Interviewer: The target is a cytoplasmic protein from Bacillales, or possibly one domain of it: MGKYIALIRGINVGGNKIVKMQDLKTMLQSLGFQNVKTYIQSGNIVLDGGDADAEAIRGSIEKGISDTFGFDASVIIRTEEEVKSVIANNPFELTEPEEFKRLYVLFLAGELTEEALARLGPYEDGEDKLRVIGKEMYILYSTKVSDSPLFKVPLEKIMGVSATSRNWNTVSKLAVMAAEG

The starting minibinder has 70 residues: QDEYSIMQEILLDEAQLLEESLKKKGKKVIDMSLESFLKEFAKFTGFSLTEDVIEKMAVIYIKKRKIEMQ

Predicted structure:
Amino acid sequence: MGKYIALIRGINVGGNKIVKMQDLKTMLQSLGFQNVKTYIQSGNIVLDGGDADAEAIRGSIEKGISDTFGFDASVIIRTEEEVKSVIANNPFELTEPEEFKRLYVLFLAGELTEEALARLGPYEDGEDKLRVIGKEMYILYSTKVSDSPLFKVPLEKIMGVSATSRNWNTVSKLAVMAAEG
Amino acid sequence: QDEYSIMQEILLDEAQLLEESLKKKGKKVIDMSLESFLKEFAKFTGFSLTEDVIEKMAVIYIKKRKIEMQ
Repeated sequence: MGKYIALIRGINVGGNKIVKMQDLKTMLQSLGFQNVKTYIQSGNIVLDGGDADAEAIRGSIEKGISDTFGFDASVIIRTEEEVKSVIANNPFELTEPEEFKRLYVLFLAGELTEEALARLGPYEDGEDKLRVIGKEMYILYSTKVSDSPLFKVPLEKIMGVSATSRNWNTVSKLAVMAAEG
Repeated sequence: QDEYSIMQEILLDEAQLLEESLKKKGKKVIDMSLESFLKEFAKFTGFSLTEDVIEKMAVIYIKKRKIEMQ
């Protein structure tokens, strides 16, 4: 029984690629996906993938977005077990709820090369902390995001890999939603 | 042209967190003037309203939310 989390990259930001979450849900249901749930404006999806593999699900969703909404948006897909691992693999020893508000996860479209990891080295241990584990990058901001030297760093260019960012509260909610089935 | 940068996604998340915070205080973004929302956004995030891209993102967010809430 395959539960998946799909993260749509770059919708509802700026004036382009505007999608109503109910329309997104309706489109996914029309593609035959079961138990579809959406969460907040950044395009977070939980669904039952049946026997389909992750790449087939990703491709179907990307095509559905293009066909239905008339623009292209990439999708990053994870299994329920992979999202559980994202939570379990948090490299930071945090205990207070306020600390988690400063924790962001970048879901990567693929694994980083050794060269990309080396380029990230200078950014790992400033005032803000950055760690890559598997296909995720964890960023712990030392203060408000606005004060972070990392906020304006072109991380995707440095990595050579596309990514989409979610705060820890969103990641945690998605894991709970996926487990509810 | 990096219109889908990580910065833009973070700003969207911050605006969503602000809206949730305002709801807990009994404030609905549909009832807020643009000026009031921008002041709350700057206060909540610490961003300067003089940074053009940050202000534009906040304006787009509240306008979109007002349309959706109609």

Where do they meet?

Designer: The binder's first helix lies across target Tyr104, Phe151, the strand around Ser165 and the loops carrying Val13 and Gln41. Its third helix also reaches those loops. All structures and binding effects here are computed, not measured.

Interviewer: Binder Glu9 hydrogen-bonds to target Thr164 and the backbones of Gly10 and Ser165. Where does Glu9Ser land relative to the start?

Designer: On par in predicted binding, so the start remains the incumbent. Serine rests against target Ser165 and keeps that backbone bond, suggesting that glutamate's other bonds add little overall.

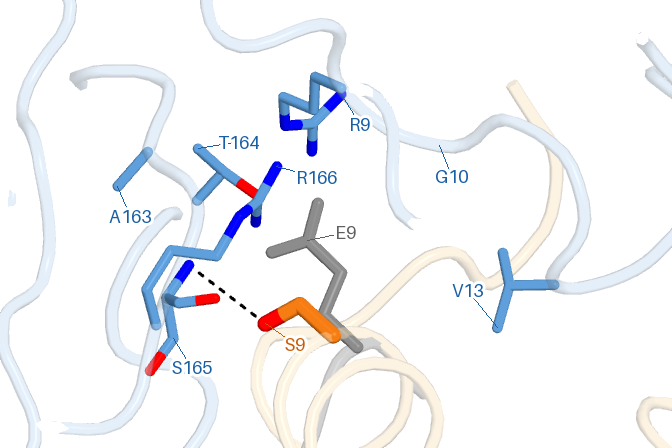
Glu9Ser near target Gly10, Thr164 and Ser165, with the old side chain gray, the new one orange and target residues blue. In every panel, a dashed line is a polar contact in that particular model; the description keeps to bonds found in a majority of the models.

Interviewer: Binder Leu11 leans on target Phe151, and binder Ile60 on target Gly14. Does Leu11Asn + Ile60Val make it stick better?

Designer: No, predicted binding is far worse. The variant has no reliable placement, so its contacts are unknown. Losing hydrophobic surface on two helices could be responsible, but the edits cannot be separated.

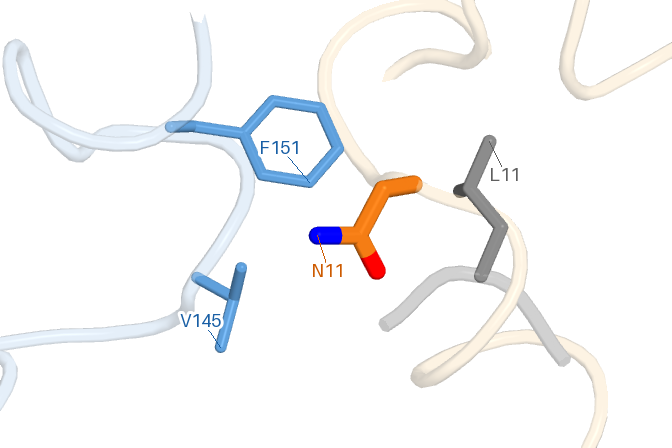
Leu11Asn, overlaid on the earlier pose, beside target Val145 and Phe151.

Interviewer: Binder Tyr4 sits in a loop against target Gly10, while binder Phe44, in the second helix, has no stable target contact. Does Tyr4Gln + Phe44Tyr make the binder less effective?

Designer: No, it is modelled as about equally effective, and the incumbent stays. Position 4 loses its contact, the new tyrosine grazes target Lys101, and binder Lys63 engages target Gly14. These changes may offset one another.

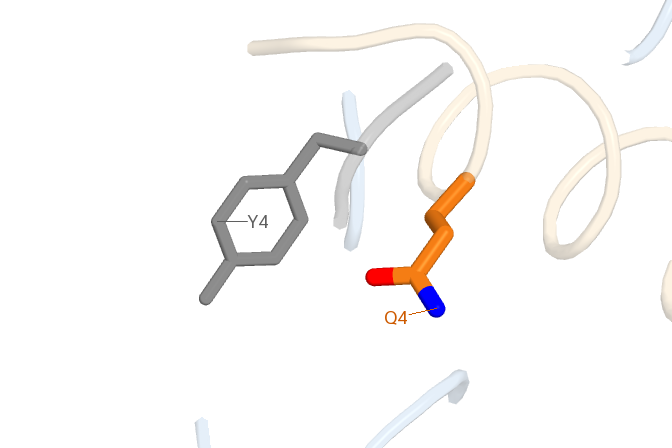
Tyr4Gln, with the old binder overlaid on the new pose and no target residue close enough to show.

Interviewer: Binder Met7 lies against target Phe151, and binder Lys63, in the third helix, has no lasting partner. Where does Met7Gln + Lys63Asn land?

Designer: Far above the incumbent in the predictions, so both edits carry forward. Binder Gln7 keeps the packing and adds a hydrogen bond to target Phe151's backbone, although binder Leu11 loses touch with that residue. Binder Asn63 bonds to the backbones of target Asn12 and Gly14 and meets Ile18, while the binder's tail reaches target Lys20. Amides can both donate and accept hydrogen bonds, which may suit this exposed backbone, but neither edit earns sole credit.

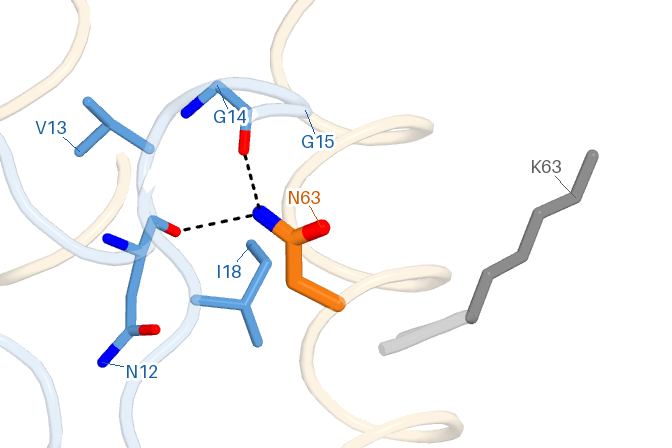
Lys63Asn near target Asn12, Gly14 and Ile18, with the old binder overlaid on the new pose.

Interviewer: Binder Gln7 now has that backbone bond, and binder Ile67 touches target Ile18, Lys20 and Gln41. Does Gln7Glu + Ile67Phe improve binding?

Designer: No, computed binding is worse. Phenylalanine additionally reaches target Asn12 and Val19, but glutamate loses the bond to target Phe151. A carboxylate's inability to donate a hydrogen bond may matter, or the larger ring may fit less well.

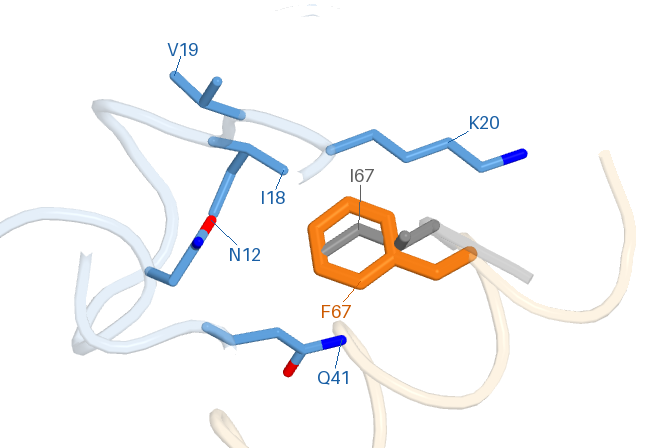
Ile67Phe among target Asn12, Ile18, Val19, Lys20 and Gln41.

Interviewer: Binder Glu9 still bonds to target Gly10, Thr164 and Ser165, and binder Lys64 just brushes target Gln41. Does Glu9Ser + Lys64Leu make the binder less effective?

Designer: No, it is predicted to be more effective and becomes the incumbent. Serine again bonds to target Ser165, and leucine only brushes target Gln41. Binder Leu11 regains target Phe151, and binder Asn63 settles against target Asn12. Serine alone is neutral in the starting design, which hints at leucine, but the background differs and leucine's contact explains little.

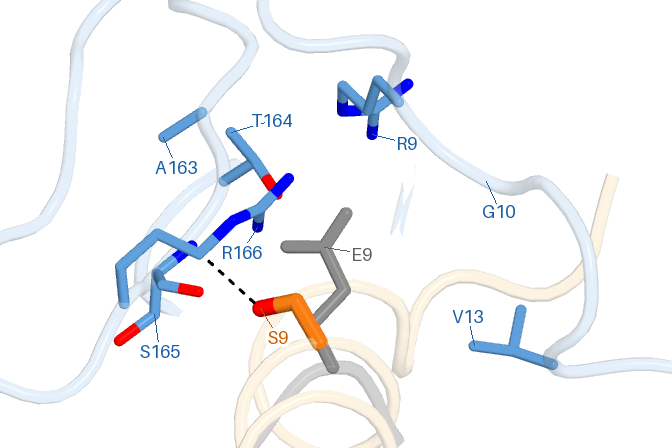
Glu9Ser beside target Gly10, Thr164 and Ser165.

Interviewer: In the first helix, binder Ile10 contacts target Tyr104 and Phe151, and binder Leu12 contacts target Asn12, Val13 and Ser42. Where does Ile10Leu + Leu12Arg land?

Designer: Far below the incumbent in predicted binding. The new leucine adds target Val145. Arginine bonds to target Ser42 and the Ile11 backbone, but sits near the positive target Arg166, and binder Ser9 loses target Ser165. Charge repulsion plausibly outweighs the new bonds, though the altered shape at position 10 could contribute.

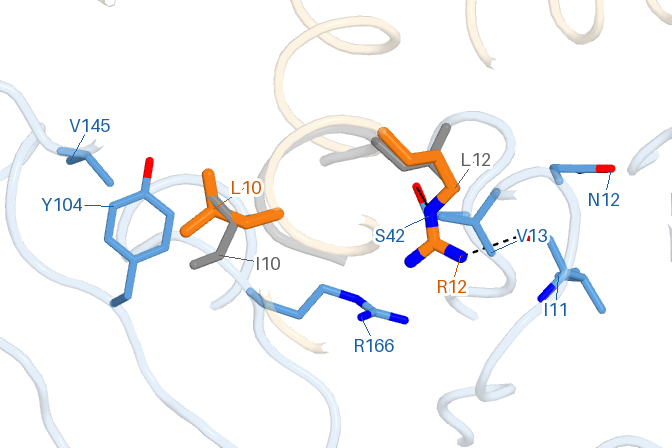
Ile10Leu + Leu12Arg near target Ile11, Ser42, Tyr104, Val145 and Arg166.

Interviewer: Binder Leu17 rests on target Asn167, while binder Ile67 nestles among target Asn12, Ile18, Val19, Lys20 and Gln41. Does Leu17Tyr + Ile67Gln stick better?

Designer: No, it is expected to bind far worse. Tyrosine meets target Asn169 instead, and glutamine bonds to target Val19's backbone but loses target Asn12 and Ile18. The new bond may be poor compensation for disturbing two aliphatic contacts.

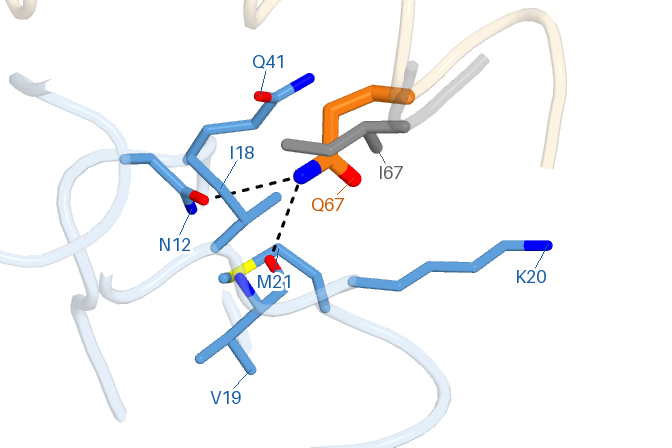
Ile67Gln beside target Ile18, Val19, Lys20 and Gln41.

Interviewer: The binder's loop residues Gln1 and Thr50 only skim target Lys17 and Asp147, respectively. Does Gln1Tyr + Thr50Arg weaken binding?

Designer: Yes, by a large predicted margin. Neither new residue holds a target contact, and the binder shifts, gaining some contacts while losing hydrogen bonds to target Asn167 and Gln41. The local contacts do not explain why.

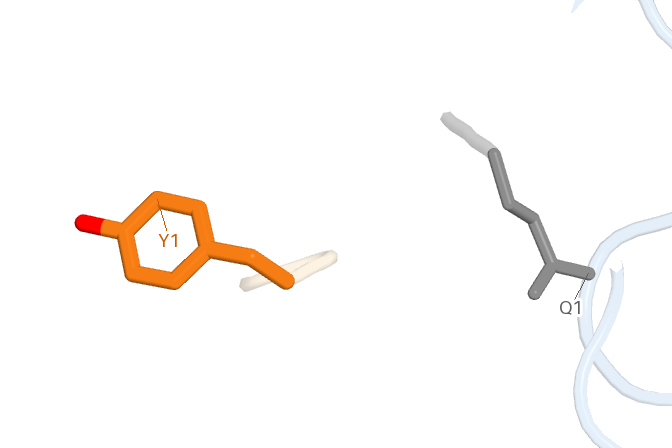
Gln1Tyr, with the old binder overlaid on the new pose and no target residue within drawing range.

Interviewer: With binder Leu11 on target Phe151 and binder Leu17 on target Asn167, where does Leu11Met + Leu17Arg land?

Designer: Below the incumbent, as modelled. Methionine hardly reaches target Phe151, and arginine lies against target Asn169 instead. Compact, branched leucine may fit better at either position or both.

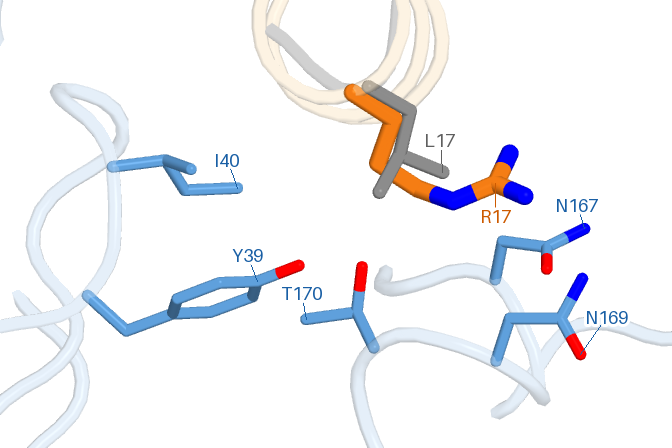
Leu17Arg near target Ile40, Asn167 and Asn169.

Interviewer: Binder Ile10 sits against the rings of target Tyr104 and Phe151. Does Ile10Thr alone help?

Designer: No, it makes predicted binding worse. Threonine touches both rings and even adds a hydrogen bond to target Ser165. This aromatic patch probably values isoleucine's larger nonpolar surface more than a hydroxyl.

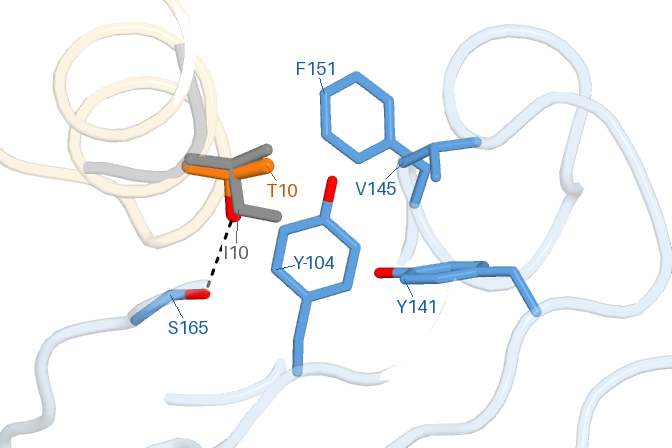
Ile10Thr among target Tyr104, Phe151 and Ser165.

Interviewer: Binder Asp13 touches target Arg166 and bonds to target Thr170 and the Asn167 backbone. Binder Phe47, in a loop, covers target Val145 and Ser146. Is Asp13His + Phe47Gln less effective?

Designer: Yes, far less, by prediction. Histidine bonds to target Asn167 and Thr170, and glutamine to target Ser146, but their contacts with target Arg166 and Val145 disappear. The cost could come from removing a negative charge beside arginine, losing aromatic packing, or both.

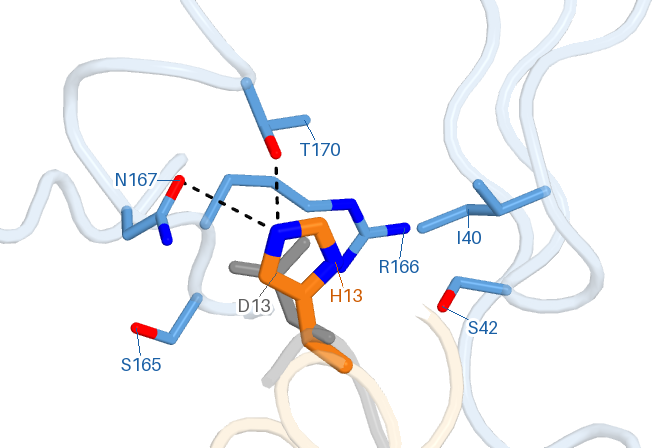
Asp13His near target Arg166, Asn167 and Thr170.

Interviewer: Binder Gln16, in the first helix, presses against target Ile40 and Gln41 and bonds to the latter's backbone. Where does Gln16Gly land?

Designer: Above the incumbent in computed binding, so it carries forward. Glycine scarcely contacts either residue, but binder Asp13 gains a bond to target Ser42 and packing against target Ser42 and Thr170. Although glycine usually destabilizes helices, removing bulk here may let this one seat better.

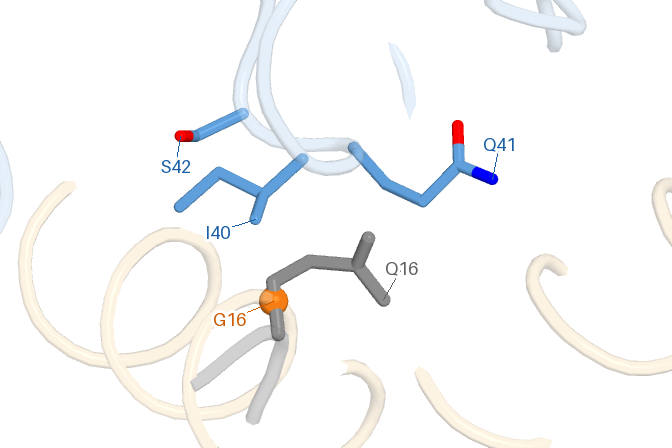
Gln16Gly beside target Ile40, Gln41 and Ser42.

Interviewer: The binder's terminal Gln70 bonds through its backbone to target Lys20. Does Gln70Leu make it stick better?

Designer: No, predicted binding stays roughly level, and the edit is not kept. Leucine trades the bond for packing against the same lysine, apparently an even exchange.

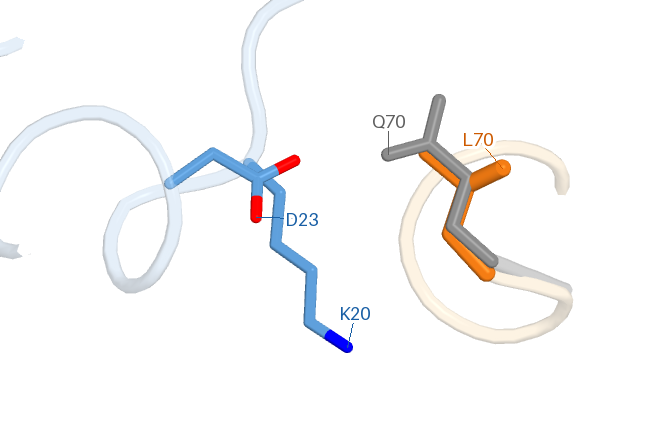
Gln70Leu near target Lys20 and Asp23.

Interviewer: Binder Asp52, in the third helix, touches target Lys152. Does Asp52Ala make the binder less effective?

Designer: No, it is modelled as about equally effective, so the incumbent stands. Alanine loses the contact, while binder Gln7 recovers its intermittent bond to target Phe151's backbone. The lysine contact seems dispensable.

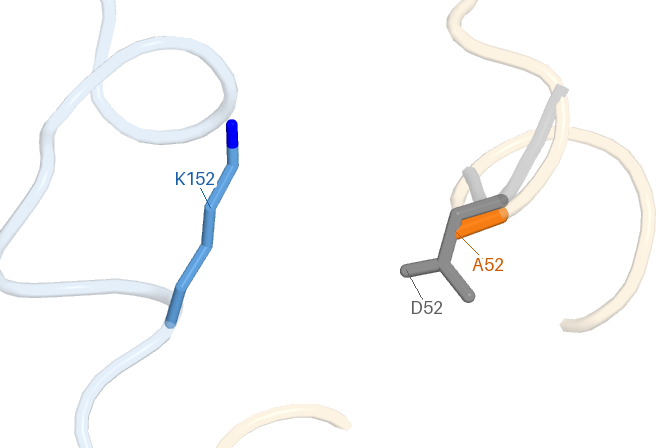
Asp52Ala beside target Lys152.

Interviewer: Which design is best overall?

Designer: The one carrying Met7Gln + Glu9Ser + Gln16Gly + Lys63Asn + Lys64Leu, predicted to bind far better than the start: QDEYSIQQSILLDEAGLLEESLKKKGKKVIDMSLESFLKEFAKFTGFSLTEDVIEKMAVIYINLRKIEMQ

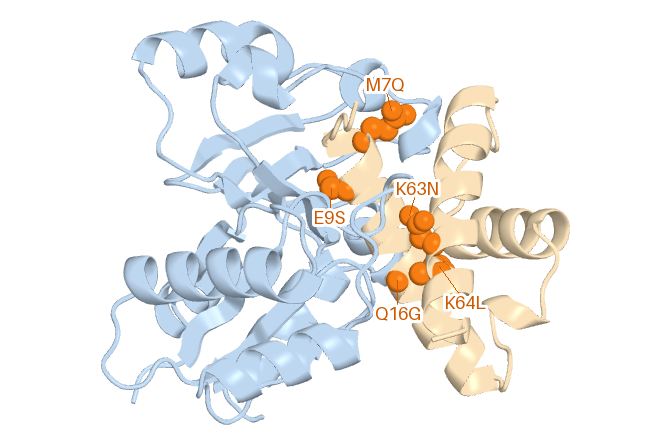
The final complex, with the target pale blue, the binder pale orange and side chains that differ from the start as orange spheres.

Interviewer: What does this target want from a binder?

Designer: The predictions favor aliphatic packing along the first helix: binder Ile10 and Leu11 at the target's aromatic patch, binder Leu12 at target Val13, and binder Leu17 at target Asn167. They also favor binder Asp13 beside target Arg166, with glycine leaving room at binder position 16.

Around that core, they favor amides at binder positions 7 and 63, within reach of target backbone, plus binder Phe47, Leu64 and Ile67 for packing. Most of these preferences rest on paired edits, with those at positions 10 and 16 best isolated. Binder positions 9, 52 and 70 tolerate the substitutions tried.

The predictions argue against positive charge near target Arg166, and against giving up well-fitted hydrophobic side chains merely to add hydrogen bonds.